The target was the bacterial UPF0250 protein HMPREF0551_2012.

Target sequence: MTDPKHPEHLTNEAVPAEPSAVDPLQFPMEFPLKVMGKNEPGFTETIADVLGRHIADFDPKTLDVRHSKGGNYLSLTATFTAHSRQQLDDLYRELSALPQVSYLI

Starting nanobody, numbered sequentially along the chain: QLQLVESGGGLVQPGGSLRLSCEASGFTFKDYLEAWYRQAPGKQRELVAFIFSDGDLDYADSVKGRFTISRDNAKNTVYLQMNSLRPEDTAIYYCAKGVRRRYRPLASYWGKGTPVTVSS

Computed backbone of the complex, before any changes:
């Protein structure tokens, strides 16, 4: 995610990801995805299942799982090789549709 | 219009402290993740600290115990207190507000950044 400069009108412009007119995601690339949701049973398994359906070589052992200080949230970090913008869009679409997911970064 | 303005950066010796501020205008503080990122030259932008709308929070391992994120809703301001600073903390620090959005990966509002240099 790079934004060499926030556009002067960052008022909810329709995407591009990682801002600006010069935001060329060059594939393949290593992509660090963070998924955050409430600390409830099954959250990590649900996210890992989604990742495995979108990432051909997904290894669940590489998923970094962290608790927030208060214990209310889990923050999962998946670093994977992204092969296309369509792959990322499909992944984000499915993740953001899950009621268990509070934030994506 | 929506704005985030960072301040409080500067030059400091190792072991020193700085307090960064992020003043927001045009936002409500409901339903936002508030965060501090940093980017050192030649490196990817990394998440340093974040605070959820309910006050829960977390930190990157590299800053845990040294940095504290806090929020003052009356002032629409988020703070990053940085203690025991090290040369590897040298970076431009950005505040950001993240929202849950369909199809908008990384759709965050960002400030311009405030540079921090830790050097002896």
């Amino acid at each position: 995610m790079t934004d060499p400069k926030h556009p002067e009108h960052l008022t909810n412009e329709a995407v591009p990801a990682e801002p600006s007119a010069v935001d060329p995601l060059q594939f393949p690339m290593e992509f660090p995805l963070k998924v955050m949701g409430k600390n409830e049973p099954g959250f990590t398994e649900t996210i890992a299942d989604v990742l495995g359906r979108h990432i051909a070589d997904f290894d669940p052992k590489t998923l970094d799982v962290r608790h927030s200080k208060g214990g209310n949230y889990l923050s999962l970090t998946a670093t994977f090789t992204a092969h296309s913008r369509q792959q990322l869009d499909d992944l984000y679409r499915e993740l953001s549709a899950l009621p268990q997911v509070s934030y994506l970064i | 219009q929506l704005q985030l303005v960072e301040s409080g950066g500067g030059l400091v010796q190792p072991g020193g402290s700085l307090r960064l501020s992020c003043e927001a205008s045009g936002f409500t503080f409901k339903d936002y993740l508030e965060a501090w990122y940093r980017q050192a030259p030649g490196k990817q932008r990394e998440l340093v600290a974040f605070i959820f709308s309910d006050g829960d929070l977390d930190y990157a391992d590299s800053v845990k115990g040294r940095f504290t994120i806090s929020r003052d809703n009356a002032k629409n301001t988020v703070y990053l207190q940085m203690n025991s600073l090290r040369p590897e903390d040298t970076a431009i620090y950005y505040c950001a507000k993240g929202v849950r959005r369909r199809y908008r990966p990384l759709a965050s509002y960002w400030g311009k950044g405030t540079p921090v240099t830790v050097s002896s």

All structures and changes in binding described here were computed predictions, not laboratory measurements.

The first candidate carried p.Asp56Asn/p.Tyr103Arg. Binder Asp56, in CDR2, had hydrogen-bonded to Ser68, Asn72 and the backbone of a target loop, while binder Tyr103, in CDR3, had no lasting contact. This variant's predicted binding was weaker than that of the reference, the starting nanobody. It could not be placed reliably on the target. Asparagine keeps aspartate's shape, so the lost charge may have mattered.

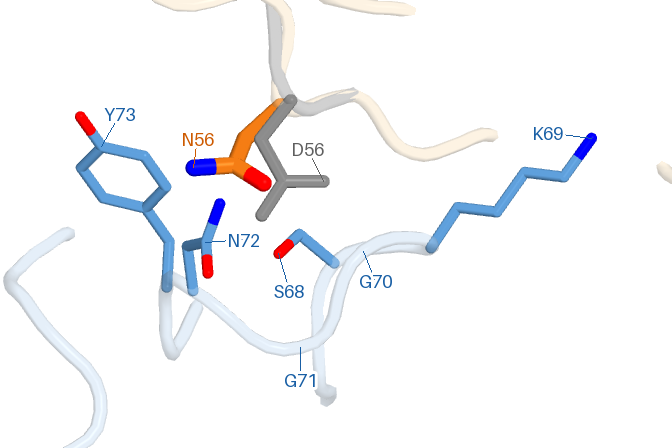
Close-up of p.Asp56Asn laid onto the reference pose, with the old side chain gray, the new one orange and target Ser68 to Tyr73 blue. These views use one predicted model apiece and draw its polar contacts as dashes; the description keeps to bonds found in a majority of the models.

In p.Asp31Glu/p.Asp54Lys, CDR1 Asp31 had only grazed target Tyr103, whereas CDR2 Asp54 had hydrogen-bonded to target Tyr73. Owing to these mutations, the modelled complex weakened. No dependable pose emerged, but lysine reverses the charge and cannot accept a hydrogen bond from a tyrosine hydroxyl, a plausible cost.

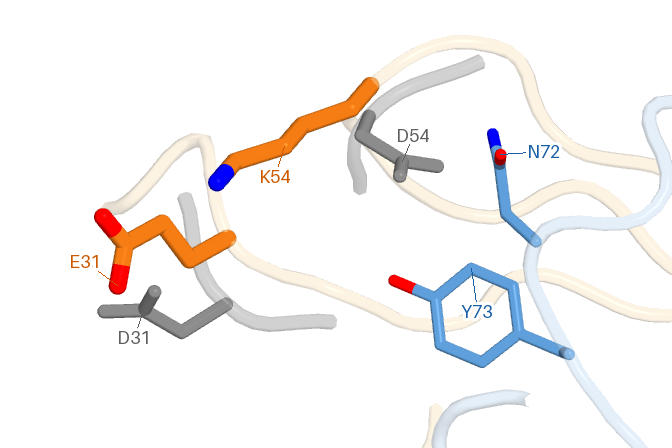
The p.Asp31Glu/p.Asp54Lys variant laid onto the reference pose, beside target Asn72 and Tyr73.

Next, p.Asp56Gln/p.Tyr109His changed the loop-binding aspartate and a CDR3 tyrosine that had brushed target Asn12. The pair weakened predicted binding and left the pose uncertain. Glutamine is neutral and longer than aspartate, and probably suited the loop less well.

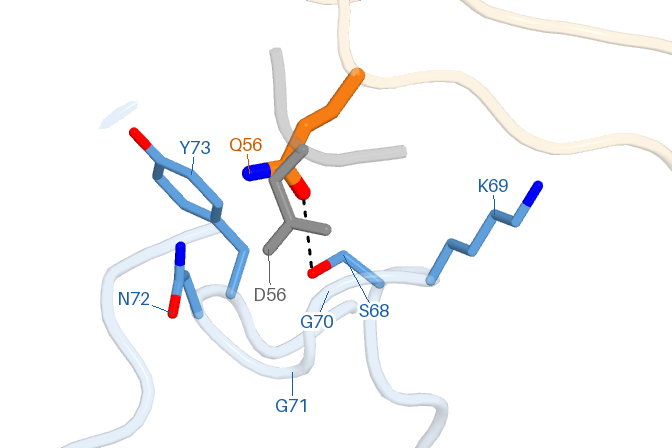
The p.Asp56Gln site with target Ser68 to Tyr73.

With p.Phe52Ile/p.Asp54Leu, both mutations fell in CDR2, where Phe52 had rested against target Met36, Tyr73 and Tyr103, and Asp54 had bonded to that same Tyr73. On this prediction, they would make binding weaker. The new contacts could not be trusted, although losing both an aromatic face and a hydrogen-bond acceptor offered a likely explanation.

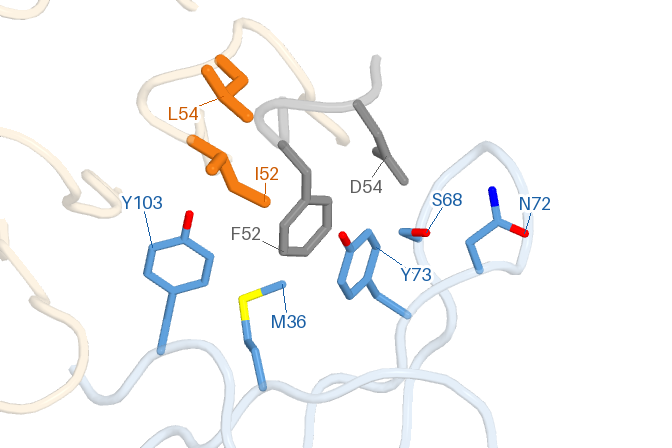
The p.Phe52Ile/p.Asp54Leu sites with target Met36, Tyr73 and Tyr103.

Candidate p.Asp56Gln/p.Arg100Thr replaced the loop-binding aspartate along with CDR3 Arg100, which had bonded to the backbone of target Ser96 and lain against target Ser102. Its computed binding fell below that of the reference, with no well-defined pose. Glutamine had now fared poorly beside two different partners, which cast suspicion on binder position 56.

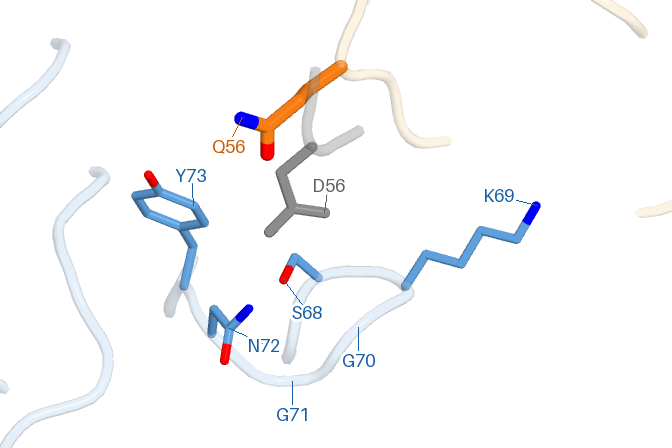
The p.Asp56Gln mutation beside target Ser68, Gly70 and Asn72.

In p.Asp54Glu/p.Arg104Phe, binder Asp54 had bonded to target Tyr73, and CDR3 Arg104 had no regular partner. With these mutations, the modelled complex held about as well as before, and the reference was kept. In a shifted pose, binder Glu54 preserved the bond and leaned on the tyrosine, Phe104 skimmed target Tyr92, and binder Leu106 reached target Arg85. Set against lysine and leucine, this suggested that position 54 suited a carboxylate of either length.

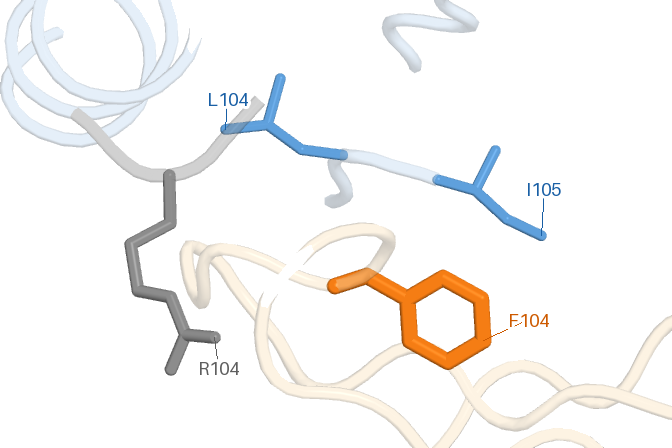
The p.Arg104Phe site with target Leu104 and Ile105, the old binder laid onto the new pose.

The mutations p.Gly98Ile/p.Arg100Lys both lay in CDR3. Gly98 had scarcely reached target Tyr103, while Arg100 had contacted target Ser96 and Ser102. Together they greatly improved predicted binding, and this candidate became the reference. As the pose adjusted, binder Ile98 settled against target Tyr103 and Ile105, Lys100 lay along target Ser102 and Tyr103, and binder Asp54 gained a hydrogen bond to target Asn72. A branched hydrocarbon in place of glycine probably covered more of this hydrophobic strand, though neither mutation was tested alone.

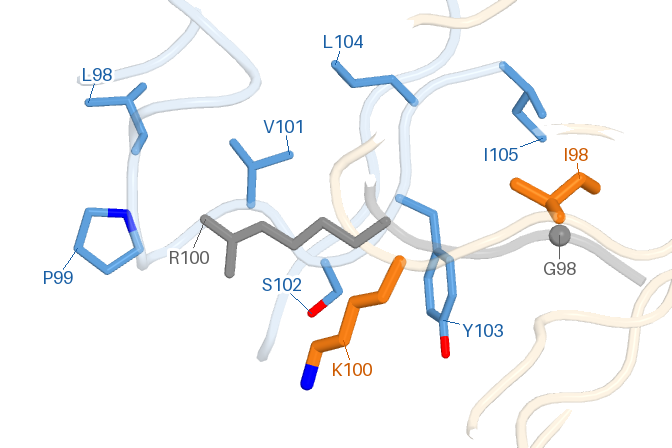
The p.Gly98Ile/p.Arg100Lys sites with target Ser102, Tyr103 and Ile105.

On that background came p.Asp56Thr/p.Tyr103Met. Binder Asp56 now bonded to target Ser68, Asn72 and the backbone from Lys69 to Asn72, while binder Tyr103 lightly touched target Tyr92 and Arg93. By prediction, the pair would make binding far weaker. No reliable pose was found. A carboxylate can accept hydrogen bonds from several backbone amides at once, a role threonine's hydroxyl probably could not fill.

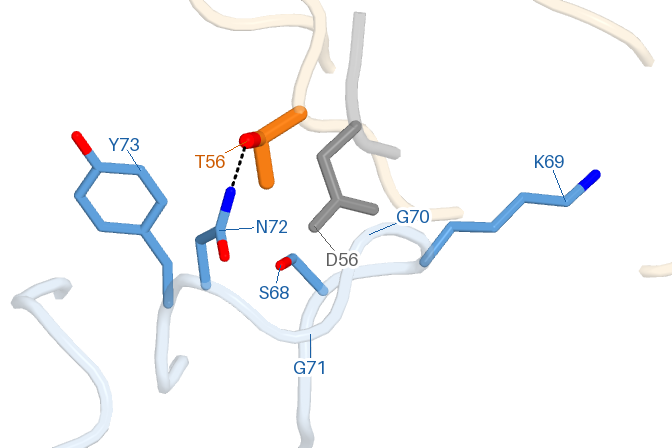
The p.Asp56Thr site with target Ser68 to Tyr73.

For p.Phe50Val/p.Arg101Met, CDR2 Phe50 had sat against target Met36, and CDR3 Arg101 against target Val101 and Ser102, with a main-chain hydrogen bond to the latter. This variant's modelled binding was far weaker than the reference's. The binder moved, its Val50 made no persistent contact, and its Met101 met target Ser96 and Leu104 instead. Valine was probably too short to reach the methionine, and the lost backbone pairing may have added to the cost.

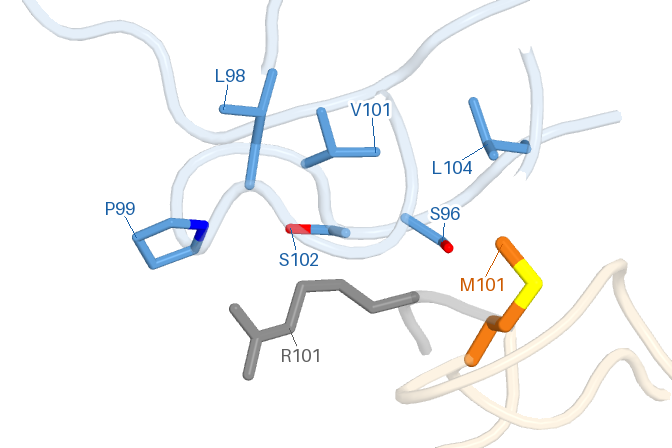
The p.Arg101Met site with target Ser96, Val101, Ser102 and Leu104.

Candidate p.Asp56Leu/p.Leu57Tyr altered the loop-binding aspartate and its neighbour, which had packed against target Lys69 and paired with its backbone. Owing to the two mutations, the predicted complex weakened sharply. Binder Leu56 now lay against target Met36, Ser68 and Ser75, and the Tyr57 backbone bonded to target Arg66. That arginine lost its hydrogen bond to binder Tyr59 and its salt bridge to binder Asp61. Fresh contacts from binder Phe50 and Asp54 apparently could not repay the disruption of this polar network.

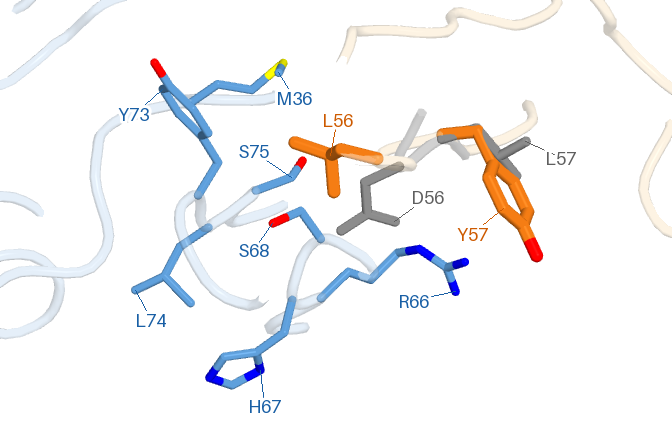
The p.Asp56Leu/p.Leu57Tyr sites with target Met36, Arg66, Ser68 and Ser75, the old binder laid onto the new pose.

In p.Phe27Met/p.Asp56Ala, CDR1 Phe27 had made no stable contact, while binder Asp56 had gripped the target loop. The mutations weakened computed binding severely. Binder Met27 remained uninvolved, and Ala56 only grazed target Ser68, Lys69 and Tyr73. The shifted pose brought new contacts with target Tyr103 and Ile105, but alanine's inability to form side-chain hydrogen bonds probably outweighed them.

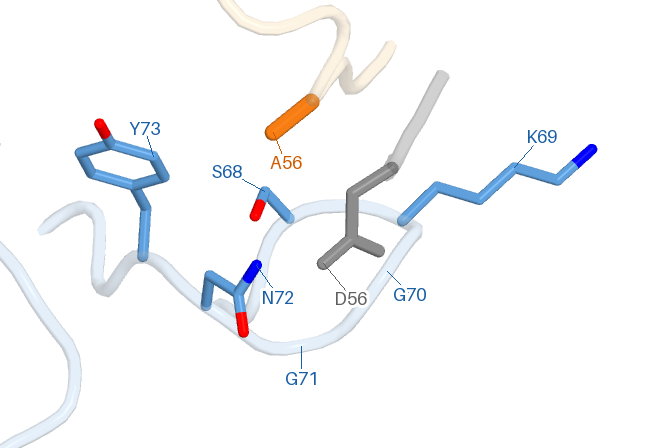
The p.Asp56Ala site with target Ser68 to Tyr73.

With p.Phe50Ser/p.Tyr103Asn, the binder gave up the ring that had touched target Met36 and another that had brushed target Tyr92 and Arg93. On this prediction, binding would be weaker. In the altered pose, binder Ser50 had no consistent partner, while the backbone of binder Asn103 bonded to target Ser96. As with valine, lost packing against the methionine seemed the likely cause.

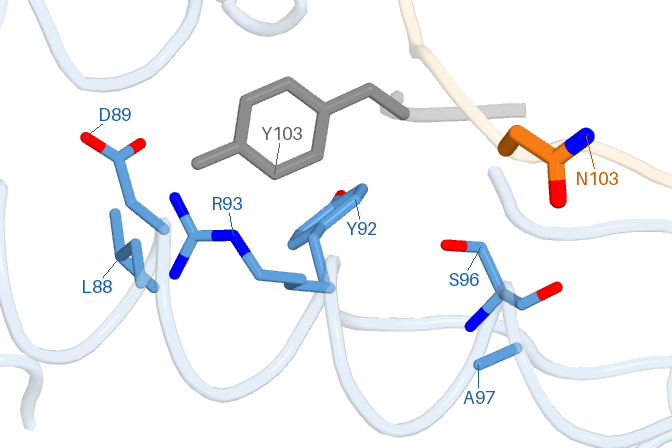
The binder's p.Tyr103Asn site with target Tyr92, Arg93 and Ser96.

Candidate p.Asp56Ser/p.Tyr109Arg replaced the loop-binding aspartate and binder Tyr109, which in this reference lay against target Glu13 and Ala14. Its expected binding was weaker than that of the reference. After a shift, binder Ser56 made only glancing contact around the loop, Arg109 met target Pro16, and binder Asp54 stopped packing against target Tyr73. A small polar side chain seemed an inadequate substitute for the carboxylate.

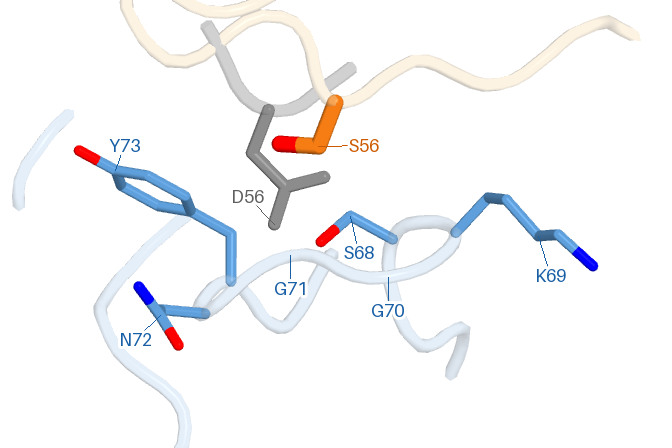
The p.Asp56Ser site with target Ser68 to Tyr73.

In p.Leu33Phe/p.Phe50Ser, CDR1 Leu33 had contacted target Met36 and Tyr103, sharing the methionine with binder Phe50. As a result of these mutations, the modelled complex weakened. Binder Phe33 kept those partners and reached target Ile105 as the pose moved, and binder Tyr37 and Ser53 gained contacts on the same strand, but Ser50 again engaged nothing steadily. A ring added at position 33 apparently did not replace the one removed at 50.

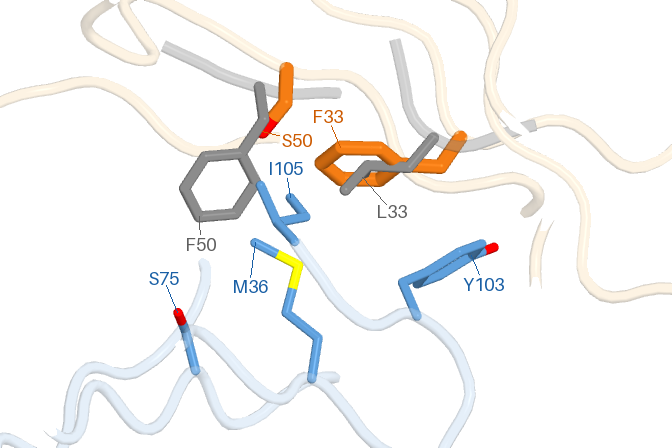
The p.Leu33Phe/p.Phe50Ser sites with target Met36, Ser75, Tyr103 and Ile105.

The pair p.Phe27Val/p.Val99Tyr changed binder Phe27, which had no lasting contact, and CDR3 Val99, which had just reached target Tyr103. It had no appreciable effect on predicted binding, so the reference stayed. Although the pose moved, binder Val27 remained unengaged and Tyr99 still only skimmed the target tyrosine, suggesting that neither position contributed much.

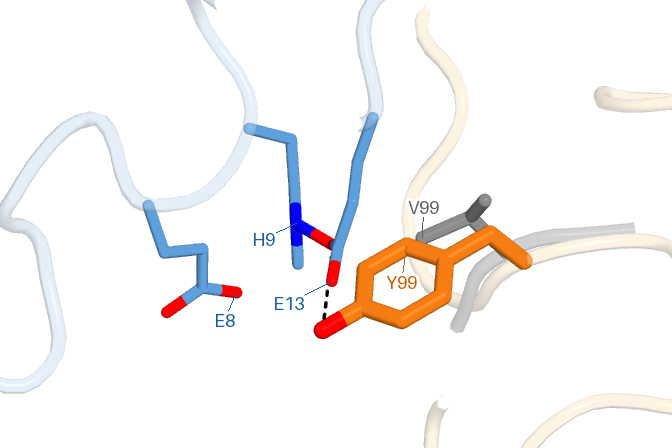
The p.Val99Tyr site with target Glu8, His9 and Glu13.

In p.Tyr103Asp/p.Pro105Ser, both in CDR3, Tyr103 had lightly touched target Tyr92 and Arg93, and Pro105 had no regular partner. On this prediction, the mutations would make binding stronger, and the candidate became the reference. Binder Asp103 made no steady contact and Ser105 merely brushed target Pro4, so their own contacts did not explain the gain. The pose shifted, however: the backbone of binder Tyr32 bonded to target Tyr103, binder Leu47 reached target Ile105, and binder Lys100 exchanged packing against target Tyr103 for a bond to the target Val101 backbone. The effect may have been indirect, through the shape or charge of CDR3.

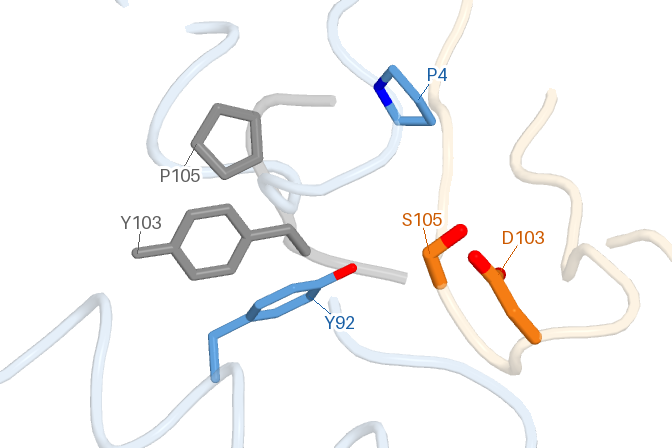
The p.Tyr103Asp/p.Pro105Ser sites with target Pro4 and Tyr92, the old binder laid onto the new pose.

The best design therefore carried p.Gly98Ile/p.Arg100Lys/p.Tyr103Asp/p.Pro105Ser. It was predicted to bind far better than the starting nanobody, with moderate confidence in its modelled interface.

Final sequence: QLQLVESGGGLVQPGGSLRLSCEASGFTFKDYLEAWYRQAPGKQRELVAFIFSDGDLDYADSVKGRFTISRDNAKNTVYLQMNSLRPEDTAIYYCAKIVKRRDRSLASYWGKGTPVTVSS

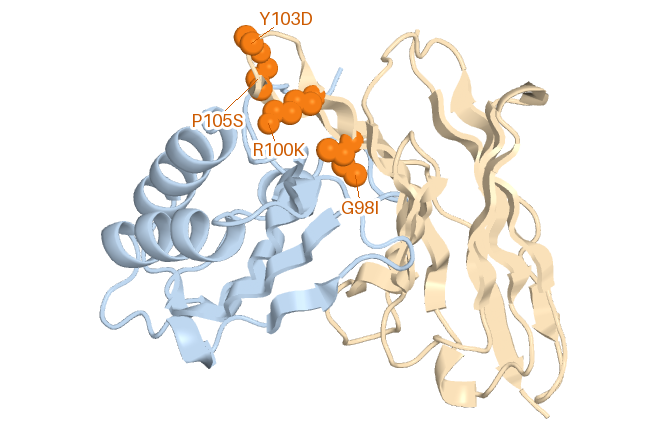
The whole final complex, with the target pale blue, the binder pale orange and side chains that differ from the start as orange spheres.

The predictions favored a binder that held the target's Ser68 to Asn72 loop with an aspartate at position 56. Every replacement tried, whether asparagine, glutamine, threonine, leucine, alanine or serine, fared worse, although each came with a second mutation. Nearby, they favored an acidic side chain at binder position 54 facing target Tyr73. The best design also retained backbone pairing between binder Leu57 and target Lys69, and salt bridges from binder Asp58 and Asp61 to target Arg66, though those two aspartates were never varied.

Over the strand surface formed by target Met36, Tyr73, Tyr103 and Ile105, the predictions favored substantial hydrophobic side chains: binder Leu33, Phe50, Phe52 and Ile98, the last introduced together with Lys100 beside target Ser102. At the edge of the interface, they preferred binder Asp103 and Ser105 as a pair. They argued against neutralizing binder position 56, putting lysine or leucine at 54, or trading the rings at 50 and 52 for smaller side chains.